# Tuning a minibinder against a MerR-type protein

The target is an HTH MerR-type domain-containing protein from Actinomycetes, possibly just one domain of it: MTAGLRPGEVAAAAGVNPQTLRYYERRGLVTEPARTNGGHRLYPPQTVTLLRVIKTAQRLGFTLDEVADLLEAATHRHGRRRHASPGLRARAEAKLGEVEQKIAELCVIRDTLREAVTAGCDDLVACAASPACPLPFEGLAVRPAQATGGCCAGGDTPC

The starting design is a 92-residue minibinder: MRLDEILSLSLSEAREYFAELEELARANGRTDIAEELAEIIRRNDMPVDIYNDLVEYAARHGPREARQLAREARNDEDWEAVFDKFVEALAQ

Here is the predicted structure of the unmutated complex.
Amino acid sequence: MTAGLRPGEVAAAAGVNPQTLRYYERRGLVTEPARTNGGHRLYPPQTVTLLRVIKTAQRLGFTLDEVADLLEAATHRHGRRRHASPGLRARAEAKLGEVEQKIAELCVIRDTLREAVTAGCDDLVACAASPACPLPFEGLAVRPAQATGGCCAGGDTPC
Amino acid sequence: MRLDEILSLSLSEAREYFAELEELARANGRTDIAEELAEIIRRNDMPVDIYNDLVEYAARHGPREARQLAREARNDEDWEAVFDKFVEALAQ
């Protein structure tokens, strides 16, 4: 009784809506709690930690299915017919790679926008017609497979 | 996309989905709703919390049909119906 937390207390401590706790219970991520003699749910204090783990994982880019695998709610412990299920380190490394790729892409966007601002690009159509505009209108229209249109007829202007 | 699929996404992916609803509200002149959606998306750090806050908003301030469904809602499917009516109204 006094060792357990009511749904509102758990939710407040974890910074989530009380209905969220009920959702994860139904989803199987949180074990159904004991009940009082009056039928009220009492959660072990560890439930707060579990909710914080779920929150952190989804913020880091994991889906709930991936979280379930990591939390022993899925079959990751069985190790046989689903032994292709990697542990936390491998999943974190994969997610880090995804994040690093996104950062690199955002850095290109940031740098391009900074150049456009510095160049005073104020009219998108006029800017697209200007050789001084850093926005990559032609580059963005070309397939990224390192298109090397080698039409070097008479010069150093490939195409 | 089904609600269960949306709530199972990463936070950033779920925010993108709900941001599309915000954009729909703005495109249809519902700036008051769009601002509330933006705030709900911003203040919550779990996809299910975004959904729960949105449904609570729809139950109080949504279209009449959504509010009526909310008064009678007893299970997850009933609340999903509230959400569906709210989303449907954004397109009008």
């Amino acid at each position: 009784m006094t060792a357990g937390l009511r749904p509102g207390e758990v939710a407040a401590a974890a910074g989530v809506n009380p209905q969220t706790l009920r959702y994860y219970e139904r989803r199987g991520l949180v074990t159904e709690p004991a009940r009082t003699n009056g039928g009220h749910r009492l959660y072990p204090p560890q439930t707060v930690t579990l909710l914080r783990v779920i929150k952190t994982a989804q913020r880091l880019g994991f889906t709930l299915d991936e979280v379930a695998d990591l939390l022993e709610a899925a079959t990751h412990r069985h190790g046989r017919r689903r032994h292709a299920s990697p542990g936390l380190r491998a999943r974190a490394e994969a997610k880090l790679g995804e994040v690093e790729q996104k950062i690199a892409e955002l850095c290109v966007i940031r740098d391009t926008l900074r150049e456009a601002v510095t160049a005073g690009c104020d009219d998108l159509v006029a800017c697209a017609a200007s050789p001084a505009c850093p926005l990559p209108f032609e580059g963005l229209a070309v397939r990224p497979a390192q298109a090397t249109g080698g039409c070097c007829a008479g010069g150093d202007t490939p195409c | 996309m089904r609600l269960d699929e949306i709530l199972s996404l990463s936070l950033s992916e779920a925010r993108e989905y709900f941001a599309e609803l915000e954009e729909l509200a703005r495109a249809n002149g519902r700036t008051d709703i769009a601002e509330e959606l933006a705030e709900i998306i911003r203040r919550n750090d779990m996809p299910v919390d975004i959904y729960n806050d949105l449904v609570e908003y729809a139950a109080r301030h949504g279209p009449r049909e959504a509010r009526q469904l909310a008064r009678e809602a007893r299970n997850d499917e009933d609340w999903e119906a509230v959400f569906d009516k709210f989303v449907e109204a954004l397109a009008q």

The site combines a helical face of the target (Thr20, Tyr23, Tyr24, Arg26), the loop before it (Val16, Asn17) and a stretch from Ile54 to Leu64. All structures and effects here come from prediction rather than measurement, so real binding may differ.

Each variant changes one binder residue and is compared with the template, the best design so far.

## 1. Met46Phe

Met46, in a binder loop, nestles among the target's Val16, Thr20, Tyr24, Ile54 and Lys55. Basically, Met46Phe pushes predicted binding downward. The variant cannot be placed reliably, perhaps because a rigid ring suits this hollow less well than flexible methionine.

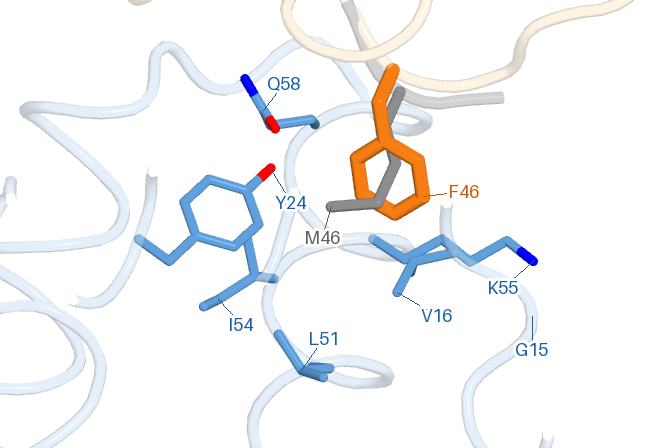
Met46Phe near target Val16, Tyr24, Ile54 and Lys55, with the old side chain gray, the new one orange and target residues blue. Throughout, dashed lines are the polar contacts of just the one model drawn; the text goes by what most predictions agree on, which may be fewer bonds.

## 2. Asp4Phe

Asp4, in the binder's first helix, only grazes target Tyr23. From what the model says, Asp4Phe likely diminishes binding. The docking becomes uncertain, which the loss of so faint a contact does not explain.

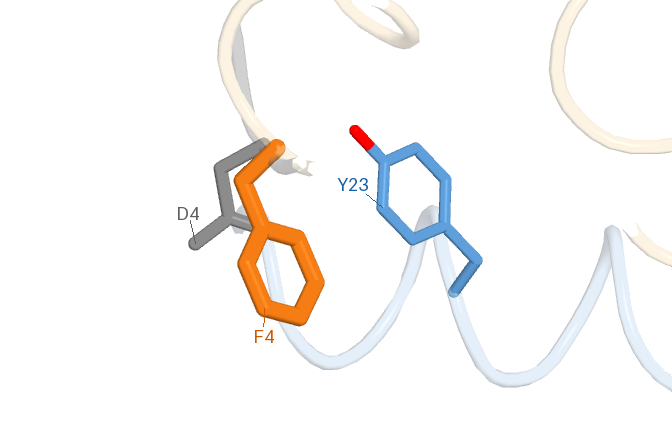
Asp4Phe beside target Tyr23.

## 3. Asp49Tyr

Asp49, in binder helix 4, rests against target Val16 and Thr20 and hydrogen-bonds to Thr20 and the backbone of Asn17. When Asp49Tyr is introduced, the predicted complex is much weaker. No dependable binding mode emerges. Tyrosine probably cannot reproduce the bonds of a short carboxylate.

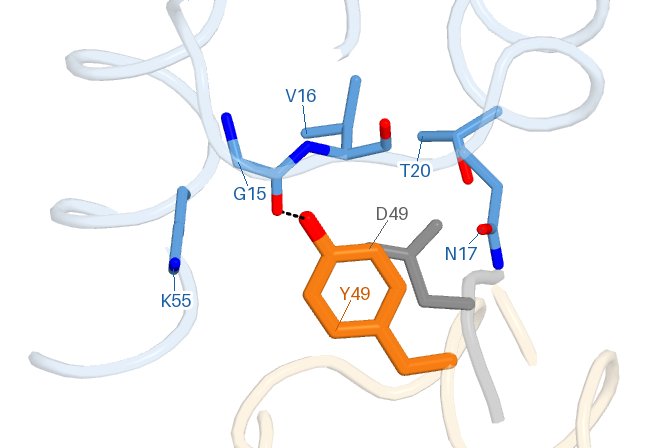
Asp49Tyr near target Val16, Asn17 and Thr20.

## 4. Leu7Gln

Leu7, in helix 1, leans on target Tyr23. With Leu7Gln tried, binding rises, per the model. Gln7 hydrogen-bonds to the target's Tyr23, Arg27 and Asp65, sits against Leu64 and Asp65, and pairs its backbone with both. An amide can both donate and accept hydrogen bonds, which probably suits this polar patch better than leucine does.

Other binder contacts shift too. Leu3 gains Tyr23, Met46 gains Gln58, and Ser8 trades its backbone bond with Leu64 for a hydrogen bond to Asp65. Leu9 loses its bond to Gln58, and Ser10 eases off Gly61. This variant becomes the template.

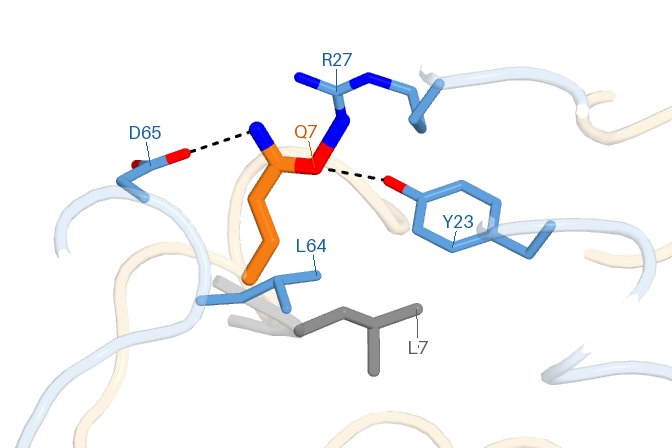
Leu7Gln among target Tyr23, Arg27, Leu64 and Asp65.

## 5. Leu11Thr

In this template, Leu11 of helix 2 just brushes target Gln58 and Arg59. As a result of Leu11Thr, predicted affinity decreases sharply. The binder's placement becomes unreliable. Such light contacts do not account for this, though leucine may help support the binder's own fold.

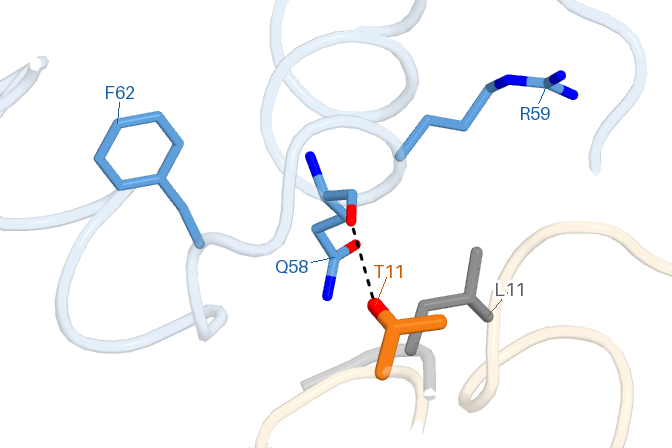
Leu11Thr near target Gln58, Arg59 and Phe62.

## 6. Glu56Leu

Glu56, in helix 4, hydrogen-bonds to target Asn17. Basically, Glu56Leu pushes computed binding downward. Leu56 hardly reaches Asn17 and has no polar group to offer it, so the missing hydrogen bond is the likely cost.

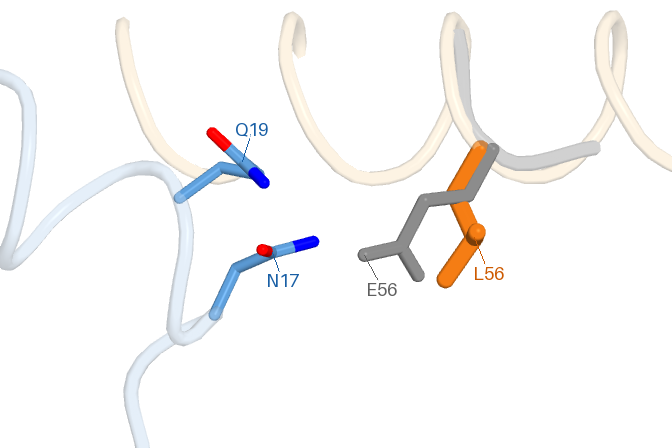
Glu56Leu beside target Asn17 and Gln19.

## 7. Leu11Arg

This change puts a long, charged side chain where Leu11 skims target Gln58 and Arg59. From what the model says, Leu11Arg likely diminishes binding a great deal. The complex has no trustworthy arrangement. Repulsion from Arg59 is possible, but neutral threonine also fares badly, so losing leucine is the simpler explanation.

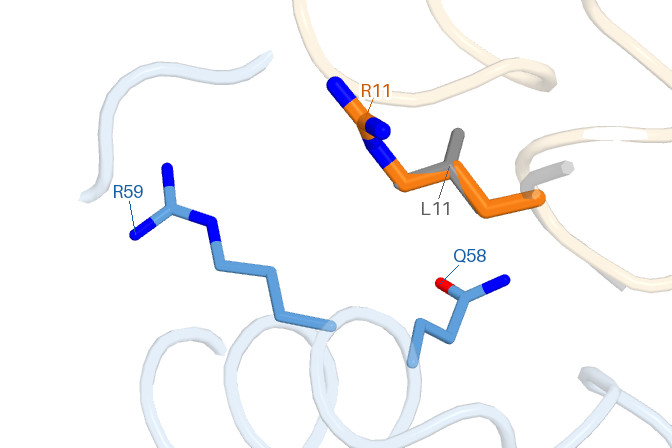
Leu11Arg near target Gln58 and Arg59.

## 8. Asp49Glu

Glutamate keeps the charge of Asp49, which bonds to target Thr20 and the Asn17 backbone, but adds one carbon. When Asp49Glu is introduced, the modelled complex is far weaker. Its geometry is left unresolved. Charge alone seems insufficient, and the carboxylate probably has to sit at aspartate's exact reach.

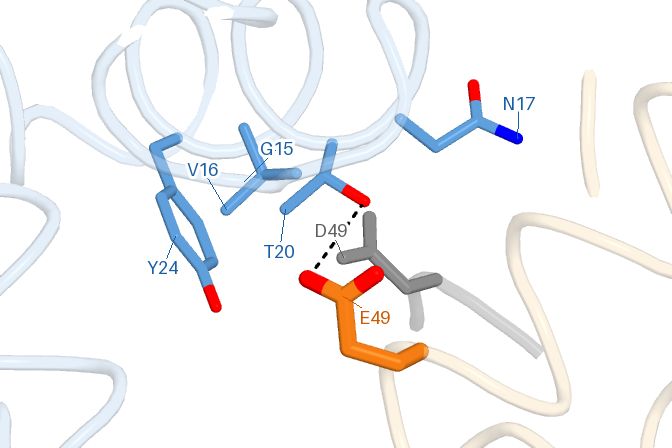
Asp49Glu near target Val16, Asn17, Thr20 and Tyr24.

## 9. Leu11Gly

Glycine removes the Leu11 side chain that lies at the edge of target Gln58 and Arg59. With Leu11Gly tried, binding drops steeply, per the model. The binder finds no clear position. Small, polar and charged replacements all fare alike, suggesting that leucine's hydrophobic bulk holds this part of the binder in shape.

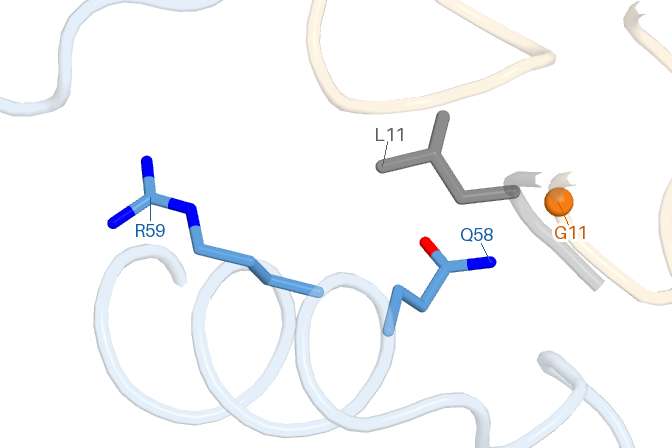
Leu11Gly near target Gln58 and Arg59.

## 10. Leu3Lys

Leu3, in helix 1, lies against the ring of target Tyr23. As a result of Leu3Lys, expected affinity decreases greatly. The prediction gives no credible docking. A charged lysine is plausibly a poorer cover for the ring than a branched hydrocarbon.

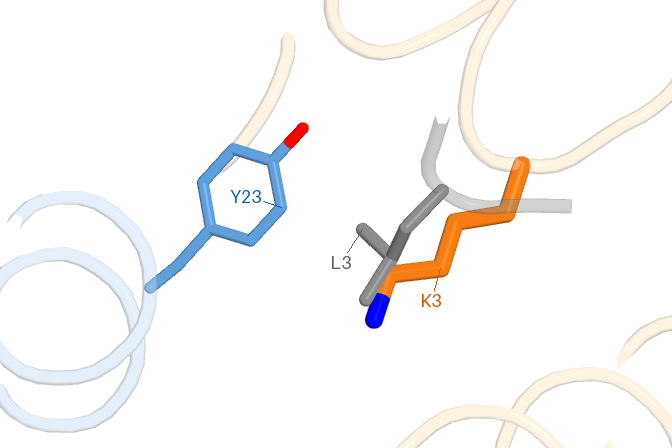
Leu3Lys beside target Tyr23.

## 11. Asp49Pro

Here proline replaces the aspartate that bonds to target Asn17 and Thr20. Basically, Asp49Pro pushes predicted binding far downward. How the chains would meet is unclear. Proline's side chain can make neither hydrogen bond, the likely problem, and it may also strain the helix.

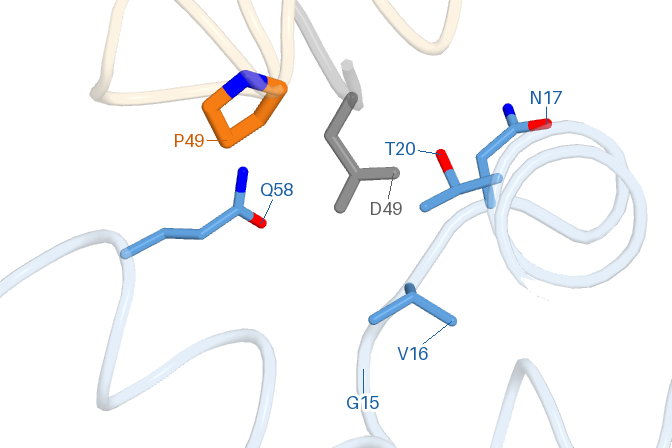
Asp49Pro near target Val16, Asn17 and Thr20.

## 12. Asp53Asn

Asp53, one helical turn beyond Asp49, hydrogen-bonds to target Asn17. From what the model says, Asp53Asn likely enhances binding. Asn53 keeps the bond and fits more closely against Asn17, while binder Val48 loses contact with Thr20. A neutral amide may be easier to bury here, and it may relieve repulsion from the binder's Asp49 and Glu56. The template now carries Leu7Gln+Asp53Asn.

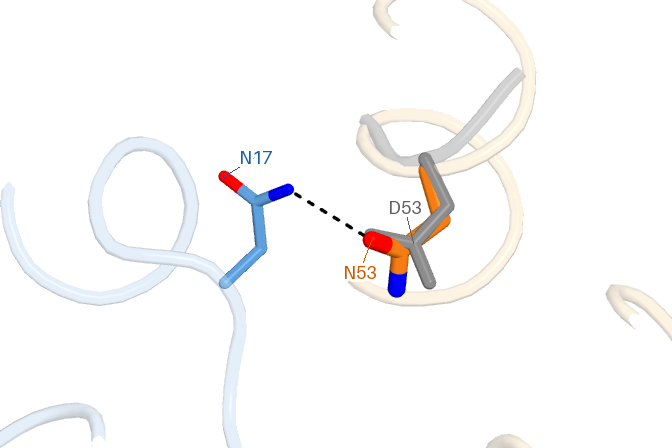
Asp53Asn beside target Asn17.

## 13. Asp49Ser

Serine offers a small hydroxyl where Asp49 still bonds to target Thr20 and the Asn17 backbone. When Asp49Ser is introduced, the computed complex is much weaker. No convincing fit appears. As with tyrosine, glutamate and proline, the inference is that this spot needs aspartate's length and carboxylate together.

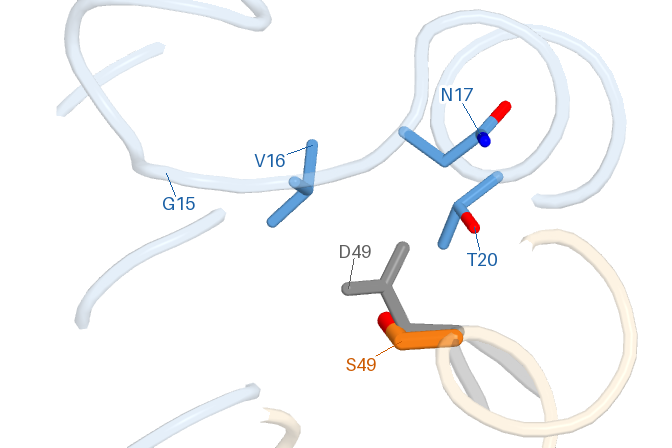
Asp49Ser near target Val16, Asn17 and Thr20, with the variant laid onto the earlier design's pose.

## 14. Met46Phe on the current template

Met46 now touches target Val16, Tyr24, Ile54, Lys55 and Gln58. With Met46Phe tried in this setting, binding drops heavily, per the model. Phe46 keeps most of these neighbours and adds Thr20 but loses Ile54, while binder Asp45 gains a salt bridge to Lys55. Those gains evidently do not compensate. Both tests suggest that the hollow favors a chain that can bend to fit.

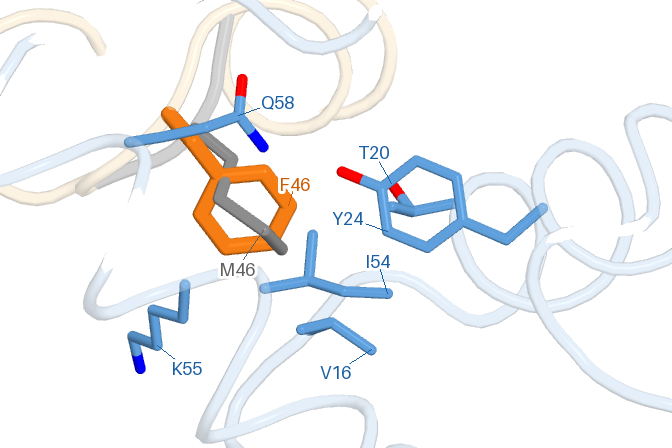
Met46Phe among target Val16, Thr20, Tyr24, Ile54, Lys55 and Gln58.

## 15. Asn52Phe

Asn52, in helix 4, touches target Asn17 and Gln19 and hydrogen-bonds to Thr20. As a result of Asn52Phe, predicted affinity increases. Phe52 gives up the bond but spreads across Asn17, Gln19, Thr20 and Tyr23. In binder helix 6, Asp76 now meets Tyr23 and Trp79 meets Gln19, while Asp45 slips away from Lys55. Broader packing on this helical face probably outweighs the lost hydrogen bond, and the change joins the template.

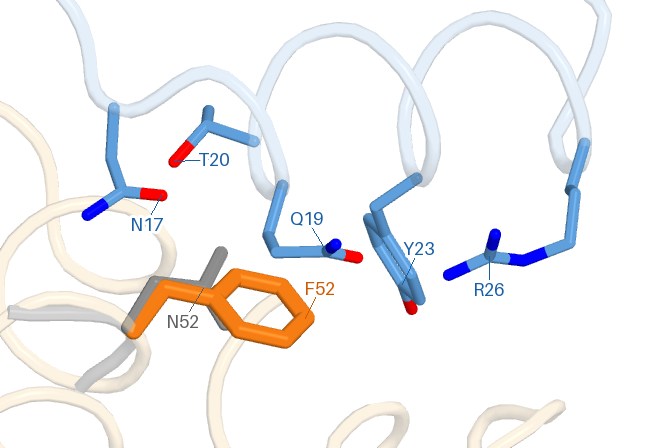
Asn52Phe near target Asn17, Gln19, Thr20, Tyr23 and Arg26.

## 16. Ser10Glu

Ser10, in a binder loop, makes only glancing contact with target Gly61 and Thr63. Basically, Ser10Glu leaves predicted binding about where it was. Glu10 forms a salt bridge with target Lys95 but also approaches the like charge of Glu98, and binder Gln7 loses its backbone bond with Asp65. These effects may cancel, and the template keeps serine.

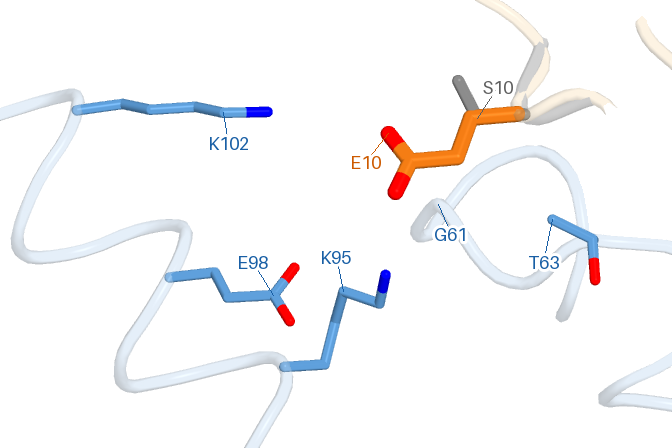
Ser10Glu near target Gly61, Thr63, Lys95, Glu98 and Lys102.

## The resulting design

The best design carries Leu7Gln+Asn52Phe+Asp53Asn: MRLDEIQSLSLSEAREYFAELEELARANGRTDIAEELAEIIRRNDMPVDIYFNLVEYAARHGPREARQLAREARNDEDWEAVFDKFVEALAQ

It is predicted to bind far better than the starting design, and its interface is modelled with confidence.

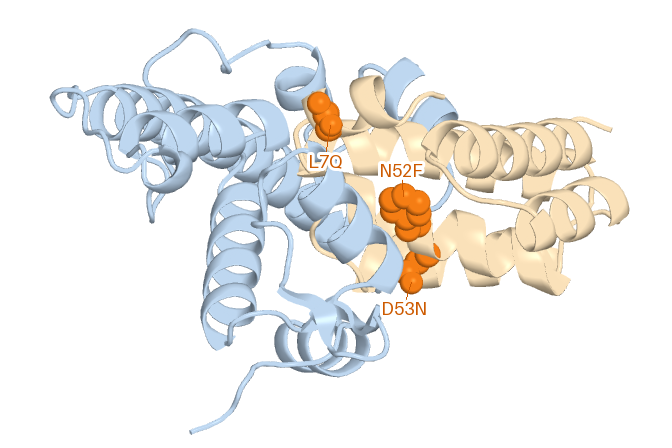
The whole final complex, with the target pale blue, the binder pale orange and side chains that differ from the start as orange spheres.

## What this target wants

The predictions favor a binder whose helix 4 combines precise hydrogen bonds with broad packing. Position 49 calls for aspartate, bonded to target Thr20 and the Asn17 backbone. Asparagine at 53 and glutamate at 56 supply further bonds to Asn17, and an aromatic ring at 52 covers the surface from Asn17 to Tyr23. Just before that helix, flexible Met46 fills the hollow lined by target Val16, Tyr24 and Ile54.

In helix 1, they favor hydrophobic Leu3 against target Tyr23 and polar Gln7 linking Tyr23, Arg27 and Asp65. The binder's Val48, against Tyr23 and Tyr24, and Asp76, paired with Arg26, also belong to the interface but are untested.

The predictions argue against replacing Asp49, even with glutamate, and against phenylalanine at 4 or 46, lysine at 3 and leucine at 56. Leu11 is best kept despite its slight contact with the target, and a salt bridge from position 10 brings no expected gain.